Q: What are the target and the starting design, and how do they sit together?

A: The target is a helix-turn-helix transcriptional regulator from Betaproteobacteria, possibly just one domain of it: MKIGNRIRESREQKTLSQSELARRLGVSQPTVSDWENGKTEPSVDNLRTLAVELDVWFEWIVTGRGPRDFRPEVQEAQREYRVERELPADERHLQAVYRRLPPARREALLEFLKHWS

The starting binder is a nanobody: QVQLVESGGGLVQAGGSLRLSCAASGRTFRLKSMGWFRQAPGKEREFVAAINTRYGITYYADSVKGRFTISRDNAKNTVYLQMNSLKPEDTAVYYCAANEYATINFKDEDEIDYWGQGTQVTVSS

In silico complex, binder last:
């Protein structure tokens, strides 16, 4: 009585009928009803699609553990932040070379770049 | 809210390959699925392929299984349709489609939230 209850809870929180959820998933309404009532279990792919549609984490819908709500706009912002901060490979190589330099050579390199650019 | 721009269409000989691209822009975090439909002259628009945006689960029309592959570049909000072993029957305008729900239901095109302008694919004998 665990996965079906989490499906129902999440669907109701989004104010979706069983018919509307079924339509969005490309399954029949009896299929959603059977999942929620524990008559059948969704496949793994159905559970992944449910997690996406209901804006919940996959681990939570499957196990009940961890956070429930997945916030697409927050996850998108966090992904953009990580991508923006990740340096290109040539810049990471430059950083690695710089860190290996003795302090005097670091200073000399910085002085050179200061006047070049 | 969301704009879809297709590219990559053109003329190709039977047995050849093409790769279509669809770039999404705007409030793309709302999209839960993206995919492709096509419309041949004198025919109804039909589903080709779809992919969900979080887990990459793919769906294909029977007529293209094994020949077409849909994929997605999460960093660029772009989906691709690799079309191999093309046949004259694949000649159509190909439309990018996107929804704010997890699957694209091919029987109910009125339920598609966003459409691209379409790109022509012509496969000659």
């Amino acid at each position: 009585m665990k996965i079906g209850n989490r499906i129902r809870e999440s669907r109701e929180q989004k104010t979706l009928s069983q018919s509307e959820l079924a339509r969005r998933l490309g399954v029949s309404q009896p299929t959603v009803s059977d999942w929620e009532n524990g008559k059948t279990e969704p496949s793994v792919d159905n559970l992944r699609t449910l997690a996406v549609e209901l804006d919940v984490w996959f681990e939570w819908i499957v196990t009940g553990r961890g956070p429930r709500d997945f916030r697409p706009e927050v996850q998108e912002a966090q992904r953009e932040y990580r991508v923006e901060r990740e340096l290109p490979a040539d810049e990471r190589h430059l950083q690695a070379v710089y860190r290996r330099l003795p302090p005097a050579r670091r200073e000399a390199l910085l002085e050179f770049l200061k006047h070049w650019s | 809210q969301v704009q879809l721009v297709e590219s990559g269409g053109g003329l190709v000989q039977a047995g050849g390959s093409l790769r279509l691209s669809c770039a999404a822009s705007g409030r793309t975090f709302r999209l839960k699925s993206m995919g492709w439909f096509r419309q041949a002259p004198g025919k109804e628009r039909e589903f080709v392929a779809a992919i969900n945006t979080r887990y990459g689960i793919t769906y294909y029309a029977d007529s293209v299984k094994g020949r077409f592959t849909i994929s997605r570049d999460n960093a660029k909000n772009t989906v691709y349709l690799q079309m191999n072993s093309l046949k004259p029957e694949d000649t159509a305008v190909y439309y990018c489609a996107a929804n704010e729900y997890a699957t694209i239901n091919f029987k109910d095109e009125d339920e598609i939230d966003y459409w691209g302008q379409g790109t022509q694919v012509t496969v000659s004998s």

Structures and the effects of substitutions are all computed, not measured. The starting design has no reliable predicted position on the target. Each design is compared with the template, the best so far, and numbering is sequential along each chain.

Q: Which is predicted to bind more tightly, the starting design or its p.Asn52Leu variant?

A: The variant, by far. The binder now settles into a defined pose, with Leu52 in CDR2 against target Thr49 and Val52. A nonpolar side chain probably suits this helical patch better than an amide. This becomes the template.

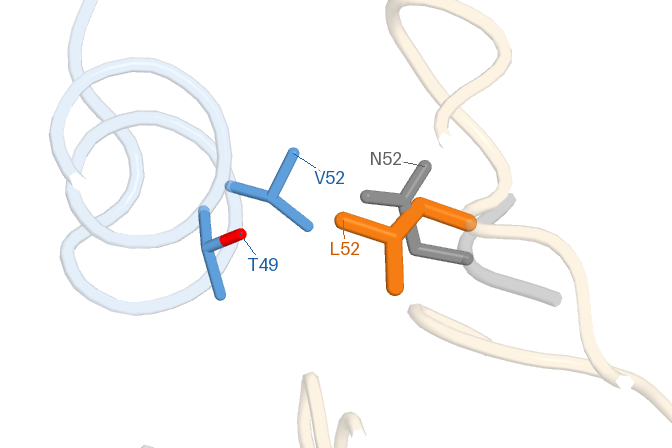
Binder p.Asn52Leu, with the old side chain gray, the new one orange, and target Thr49 and Val52 blue. Each close-up shows one of several predicted models, with close polar atoms joined by dashes; the text goes by what most predictions agree on, which may be fewer bonds.

Q: How does p.Tyr101Gln alter the predicted interaction?

A: It greatly diminishes it. Tyr101 in CDR3 rests against target Arg24 and Glu53, whereas the glutamine variant has no dependable pose. The ring may offer a broad surface that glutamine cannot.

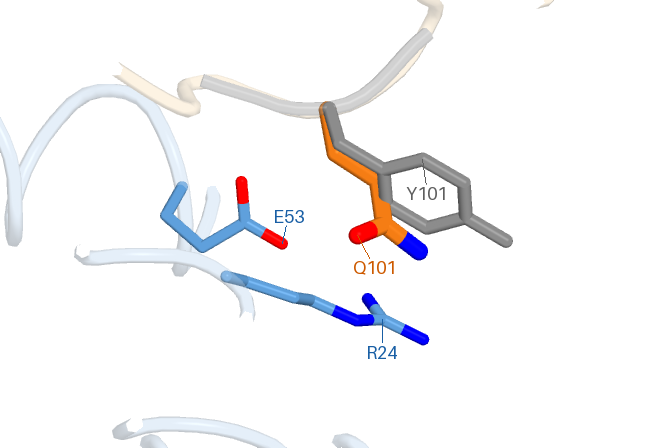
The p.Tyr101Gln variant, overlaid on the earlier pose, with target Arg24 and Glu53.

Q: Could p.Leu52Lys boost binding?

A: No, binding is predicted to drop sharply. Leucine's contacts with target Thr49 and Val52 give way to an uncertain pose, perhaps because burying a charge there is costly.

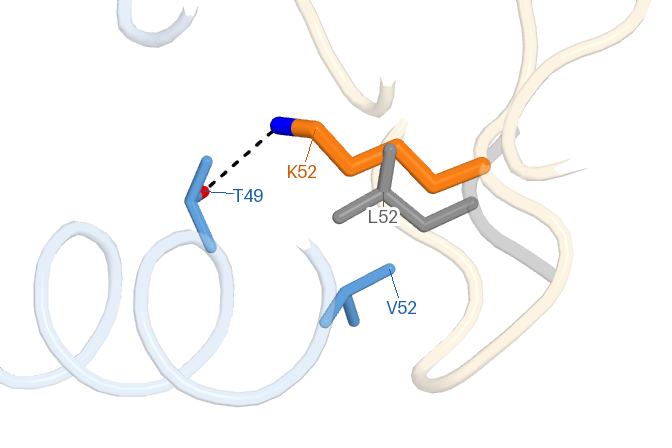
Binder p.Leu52Lys with target Thr49 and Val52.

Q: How does p.Ile57Leu fare against the template?

A: It fares better in the prediction and becomes the template. Ile57 in CDR2 touches target Asp45 and Arg48, while leucine keeps only Asp45. The contacts do not explain the gain.

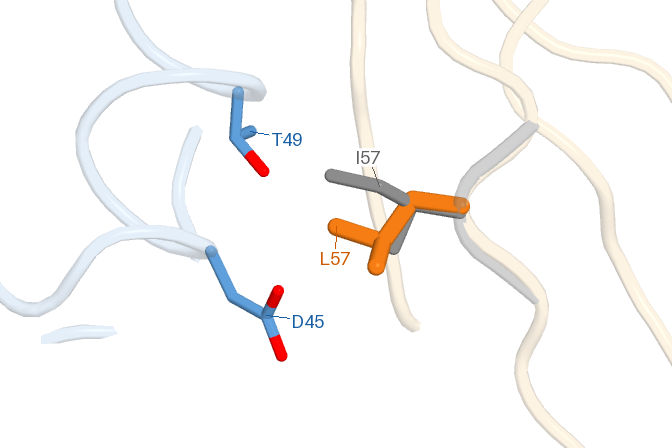
Binder p.Ile57Leu with target Asp45 and Thr49, the old binder overlaid on the new pose.

Q: Which should bind more tightly, p.Glu111Ala or the template?

A: The template is predicted to. Glu111 in CDR3 forms a salt bridge with target Arg23, and alanine makes no lasting contact. Losing that charge pair likely accounts for the decline.

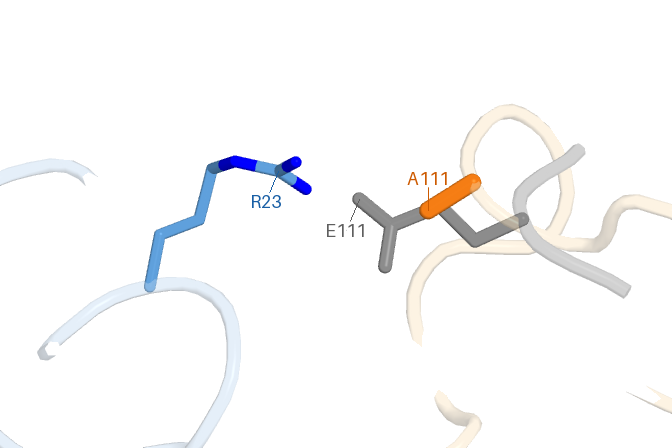
Binder p.Glu111Ala with target Arg23.

Q: What does p.Gly26Lys do to the interaction?

A: It diminishes the modelled interaction. Neither residue at this CDR1 position holds a contact with the target, so any cause is probably indirect, such as a loop shape that needs glycine's flexibility.

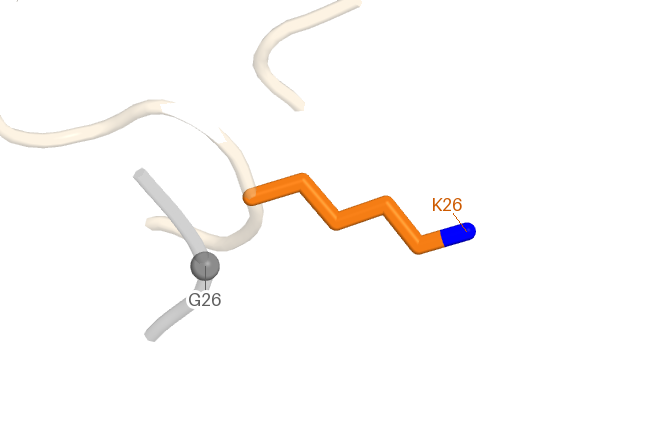
Binder p.Gly26Lys, with no target residue near enough to draw.

Q: Might p.Tyr55Val strengthen binding?

A: No, predicted binding is much weaker. Tyr55 in CDR2 lies against target Arg48, Val52 and Phe58 and hydrogen-bonds to the Phe58 backbone. Valine keeps Arg48 and Val52 but loses both links to Phe58, apparently for lack of reach and a hydroxyl.

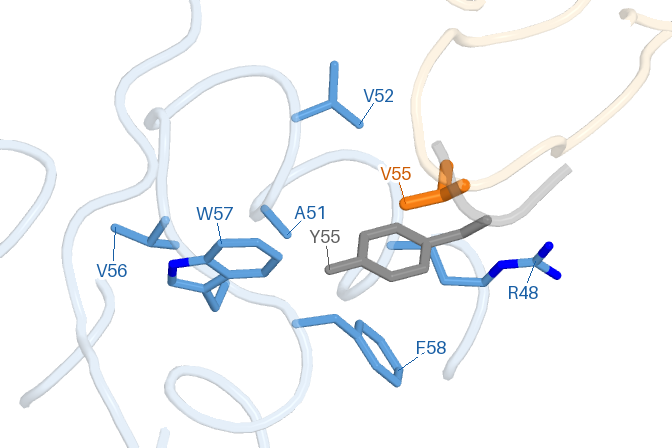
Binder p.Tyr55Val with target residues including Arg48, Val52 and Phe58.

Q: How does p.Thr103Lys fare?

A: Far better, by prediction, and it becomes the template. Thr103 in CDR3 only grazes target Arg24. Lys103 makes a backbone-to-backbone hydrogen bond with it and lies along target Leu25 and Gly26.

Binder Ala102 also gains a backbone bond to target Arg24, binder Asn105 bonds to the target Gly26 backbone, and binder Leu52 reaches target Arg48. The salt bridge from binder Glu111 to target Arg23 disappears, but a better-seated CDR3 seems to outweigh that.

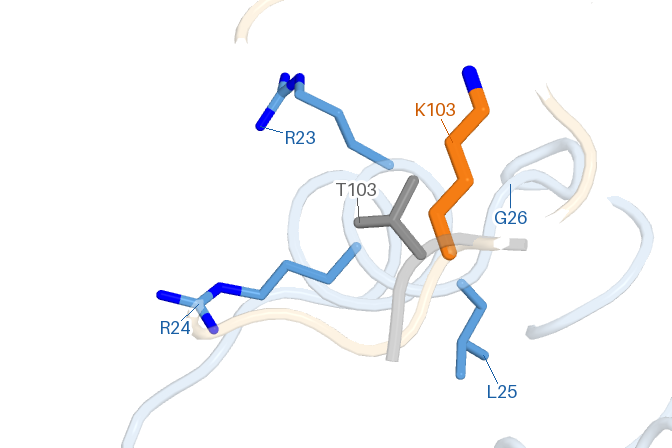
Binder p.Thr103Lys with target Arg23, Arg24, Leu25 and Gly26.

Q: Between p.Asn105Ser and the template, which binds more tightly?

A: The template, by a wide predicted margin. Serine, perhaps too short, loses Asn105's hydrogen bond to the target Gly26 backbone. Binder Leu52, Ala102 and Lys103 also let go of target Arg48, Arg24 and Leu25, respectively.

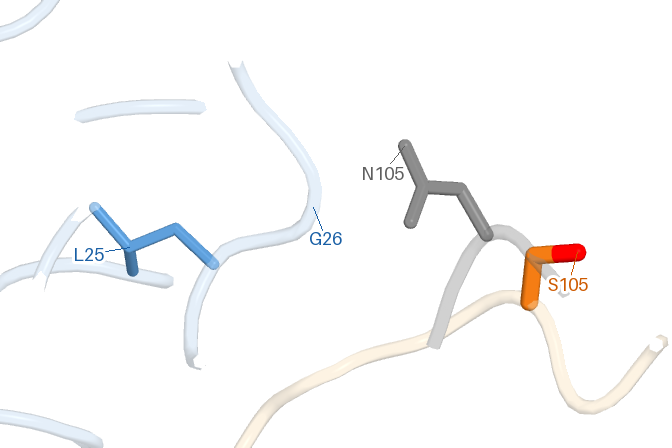
Binder p.Asn105Ser with target Leu25 and Gly26.

Q: How does the reversion p.Leu52Asn alter the interaction?

A: The computed interaction is greatly diminished. Leucine nestles against target Arg48, Thr49 and Val52, while asparagine just brushes Thr49. Binder Tyr55 loses target Phe58 too, and new contacts from binder Lys32 and Leu57 evidently do not compensate.

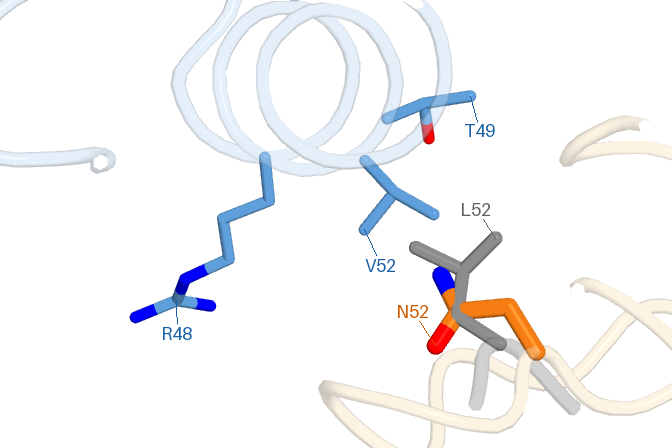
Binder p.Leu52Asn with target Arg48, Thr49 and Val52.

Q: Could p.Phe29Lys improve binding?

A: No, a steep fall is expected. Phe29 in CDR1 sits against target Pro72, Glu73 and Glu76, and with lysine no clear pose emerges. Despite the acidic neighbours, this patch seems to prefer a ring to a positive charge.

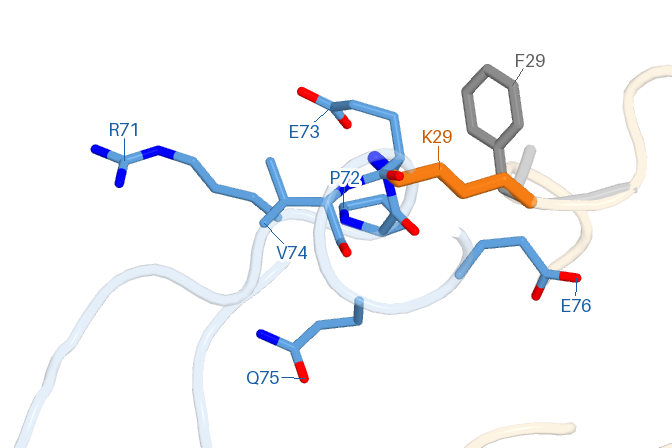
The p.Phe29Lys variant, overlaid on the earlier pose, with target residues including Pro72, Glu73 and Glu76.

Q: How does p.Arg54Tyr compare with the template?

A: It fares much worse in the prediction. Arg54 in CDR2 hydrogen-bonds to the backbones of target Ala51 and Val56 and touches Val52 and Phe70. Tyrosine contacts Phe70 and Pro72 but makes neither bond, plausibly because it lacks arginine's multiple donors. New hydrogen bonds appear elsewhere, but binder Ala102 and Asn105 lose theirs to target Arg24 and Gly26.

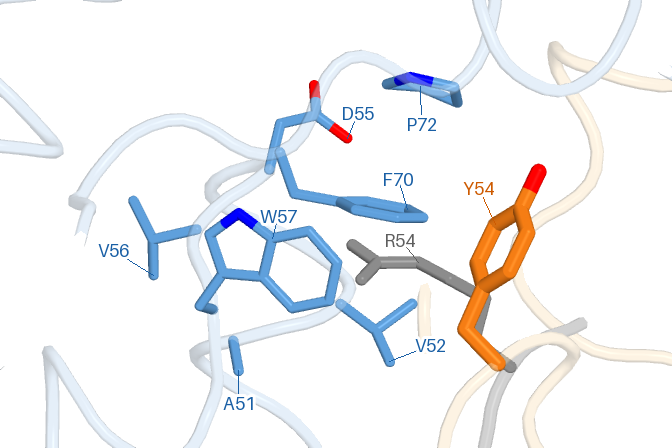
Binder p.Arg54Tyr with target residues including Ala51, Val56, Phe70 and Pro72.

Q: Which is the tighter binder, p.Leu52Trp or the template?

A: The template is predicted to be far tighter. Tryptophan leaves the pose unresolved, where leucine fits against target Arg48, Thr49 and Val52. With asparagine and lysine also disfavored, the site appears to want a nonpolar residue of moderate size.

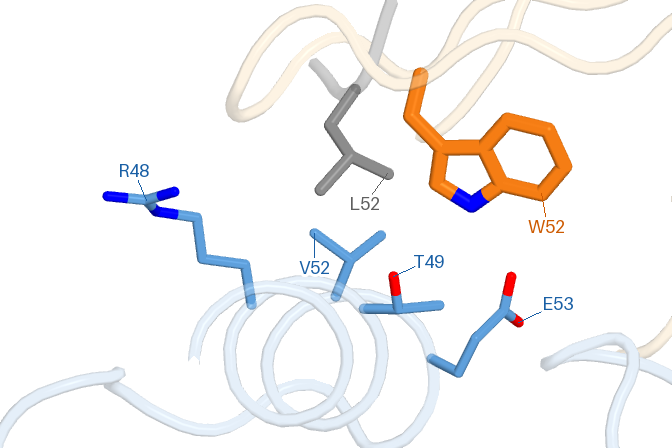
Binder p.Leu52Trp with target Arg48, Thr49, Val52 and Glu53.

Q: What effect does p.Lys32Arg have on the interaction?

A: It is greatly diminished in the model. Both CDR1 residues form a salt bridge with target Asp55, touch Val52 and Glu53, and sit near the like-charged Lys14. Arginine moves a backbone hydrogen bond from target Glu53 to Val52. Binder Ala102 loses its bond to target Arg24, while binder Ala75 gains one to target Arg79. These shifts do not clearly explain so large a drop.

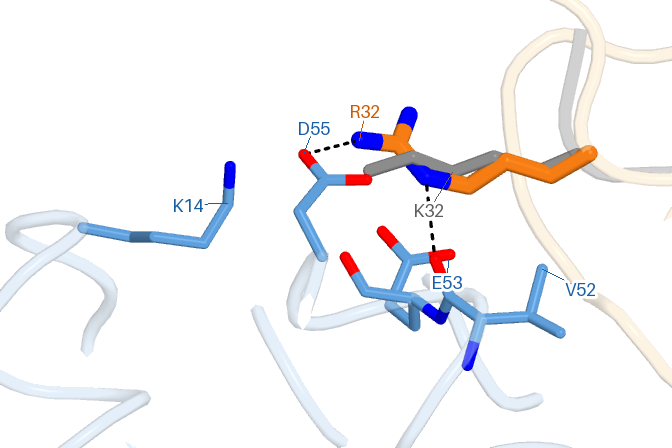
Binder p.Lys32Arg with target Lys14, Val52, Glu53 and Asp55.

Q: Could p.Asn105Tyr boost binding?

A: No, predicted binding falls heavily. Tyrosine loses the bond to target Gly26 and finds no stable replacement, and binder Ala102 loses its bond to target Arg24. Since serine also fares poorly, asparagine's particular length and amide probably matter.

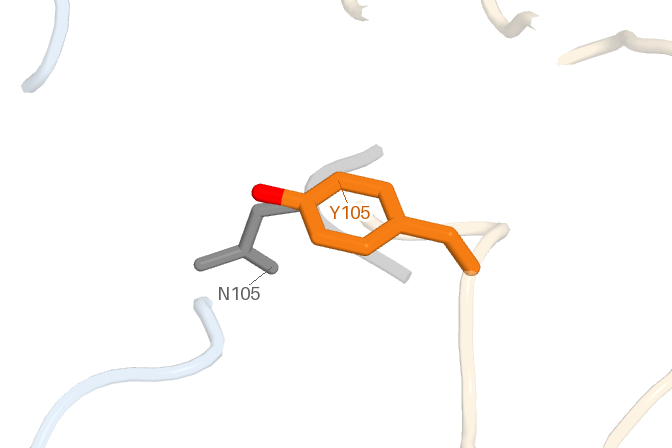
Binder p.Asn105Tyr, the old binder overlaid on the new pose, with no target residue near enough to draw.

Q: How does p.Tyr55Gln fare?

A: Far worse, as computed. Like valine, glutamine keeps target Arg48 and Val52 but misses Phe58, suggesting that hydrogen-bonding ability alone cannot replace the ring. Binder Leu52, Ala102 and Lys103 each lose a contact as well.

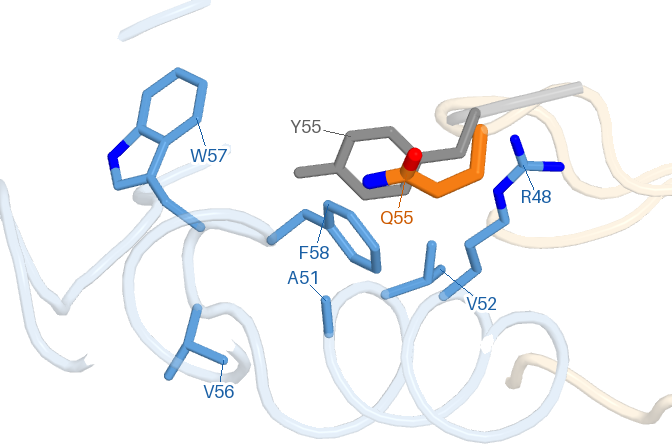
Binder p.Tyr55Gln with target residues including Arg48, Val52 and Phe58.

Q: Which binds more tightly, p.Lys103Glu or the template?

A: The prediction strongly favors the template. Lys103 holds target Arg24, Leu25 and Gly26, while glutamate yields no trustworthy pose. Those residues end a helix, where exposed carbonyls could favor a positive charge over a negative one, though the contacts do not establish this.

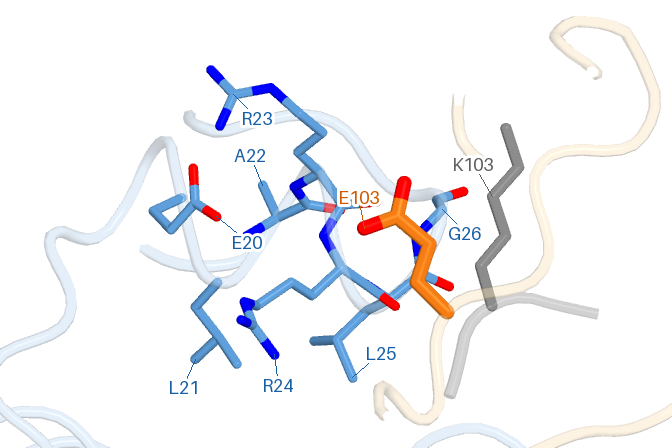
The p.Lys103Glu variant, overlaid on the earlier pose, with target residues including Arg24, Leu25 and Gly26.

Q: How does p.Ala102Trp alter the interaction?

A: The predicted interaction is greatly diminished. Ala102 in CDR3 bonds through its backbone to target Arg24 and Glu53 and tucks against Val52 and Glu53. With tryptophan the binder has no settled position, probably because there is no room for the ring.

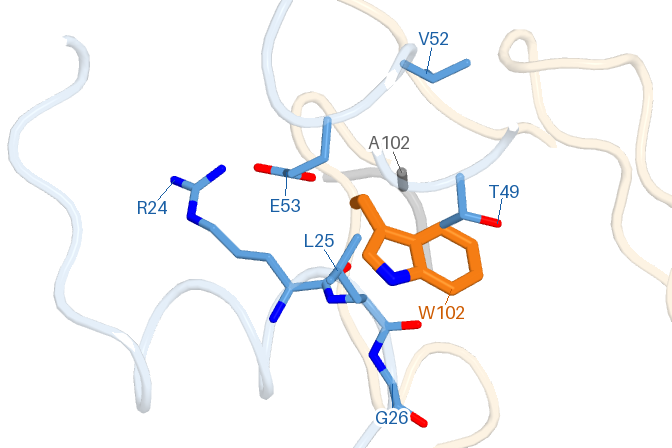
The p.Ala102Trp variant, overlaid on the earlier pose, with target residues including Arg24, Val52 and Glu53.

Q: Which design is best overall?

A: The one carrying p.Asn52Leu, p.Ile57Leu and p.Thr103Lys, which has a confidently modelled interface and is predicted to bind far better than the start: QVQLVESGGGLVQAGGSLRLSCAASGRTFRLKSMGWFRQAPGKEREFVAAILTRYGLTYYADSVKGRFTISRDNAKNTVYLQMNSLKPEDTAVYYCAANEYAKINFKDEDEIDYWGQGTQVTVSS

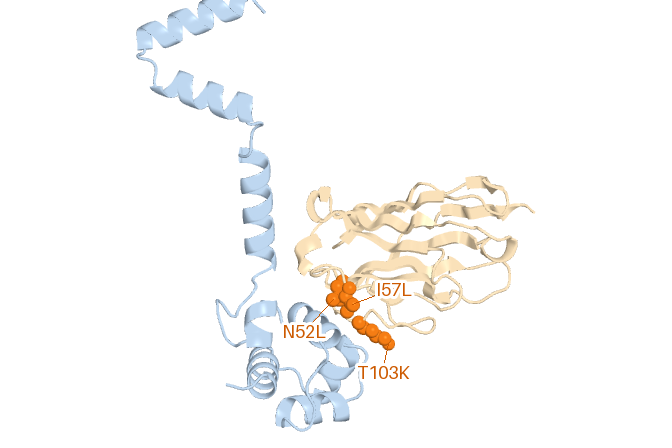
The final complex, with the target pale blue, the binder pale orange and the substituted side chains as orange spheres.

Q: What does this target want from a binder?

A: In CDR2, the predictions favor a medium-sized nonpolar residue, Leu52, against target Arg48, Thr49 and Val52. They also favor Arg54 bonding to the target backbone at Ala51 and Val56, Tyr55 reaching target Phe58, and leucine over isoleucine at binder position 57.

In CDR1, they favor aromatic Phe29 against target Pro72, Glu73 and Glu76, and Lys32 paired with target Asp55. In CDR3, they favor aromatic Tyr101, small Ala102, Lys103 and the amide of Asn105, which together grip target Arg24 to Gly26, largely through its backbone.

On the binder, the predictions disfavor bulk at 52 and 102, asparagine or lysine at 52, glutamate at 103, and removing the rings at 29, 55 and 101. Even arginine for Lys32, or lysine for the non-contacting binder Gly26, is expected to weaken binding.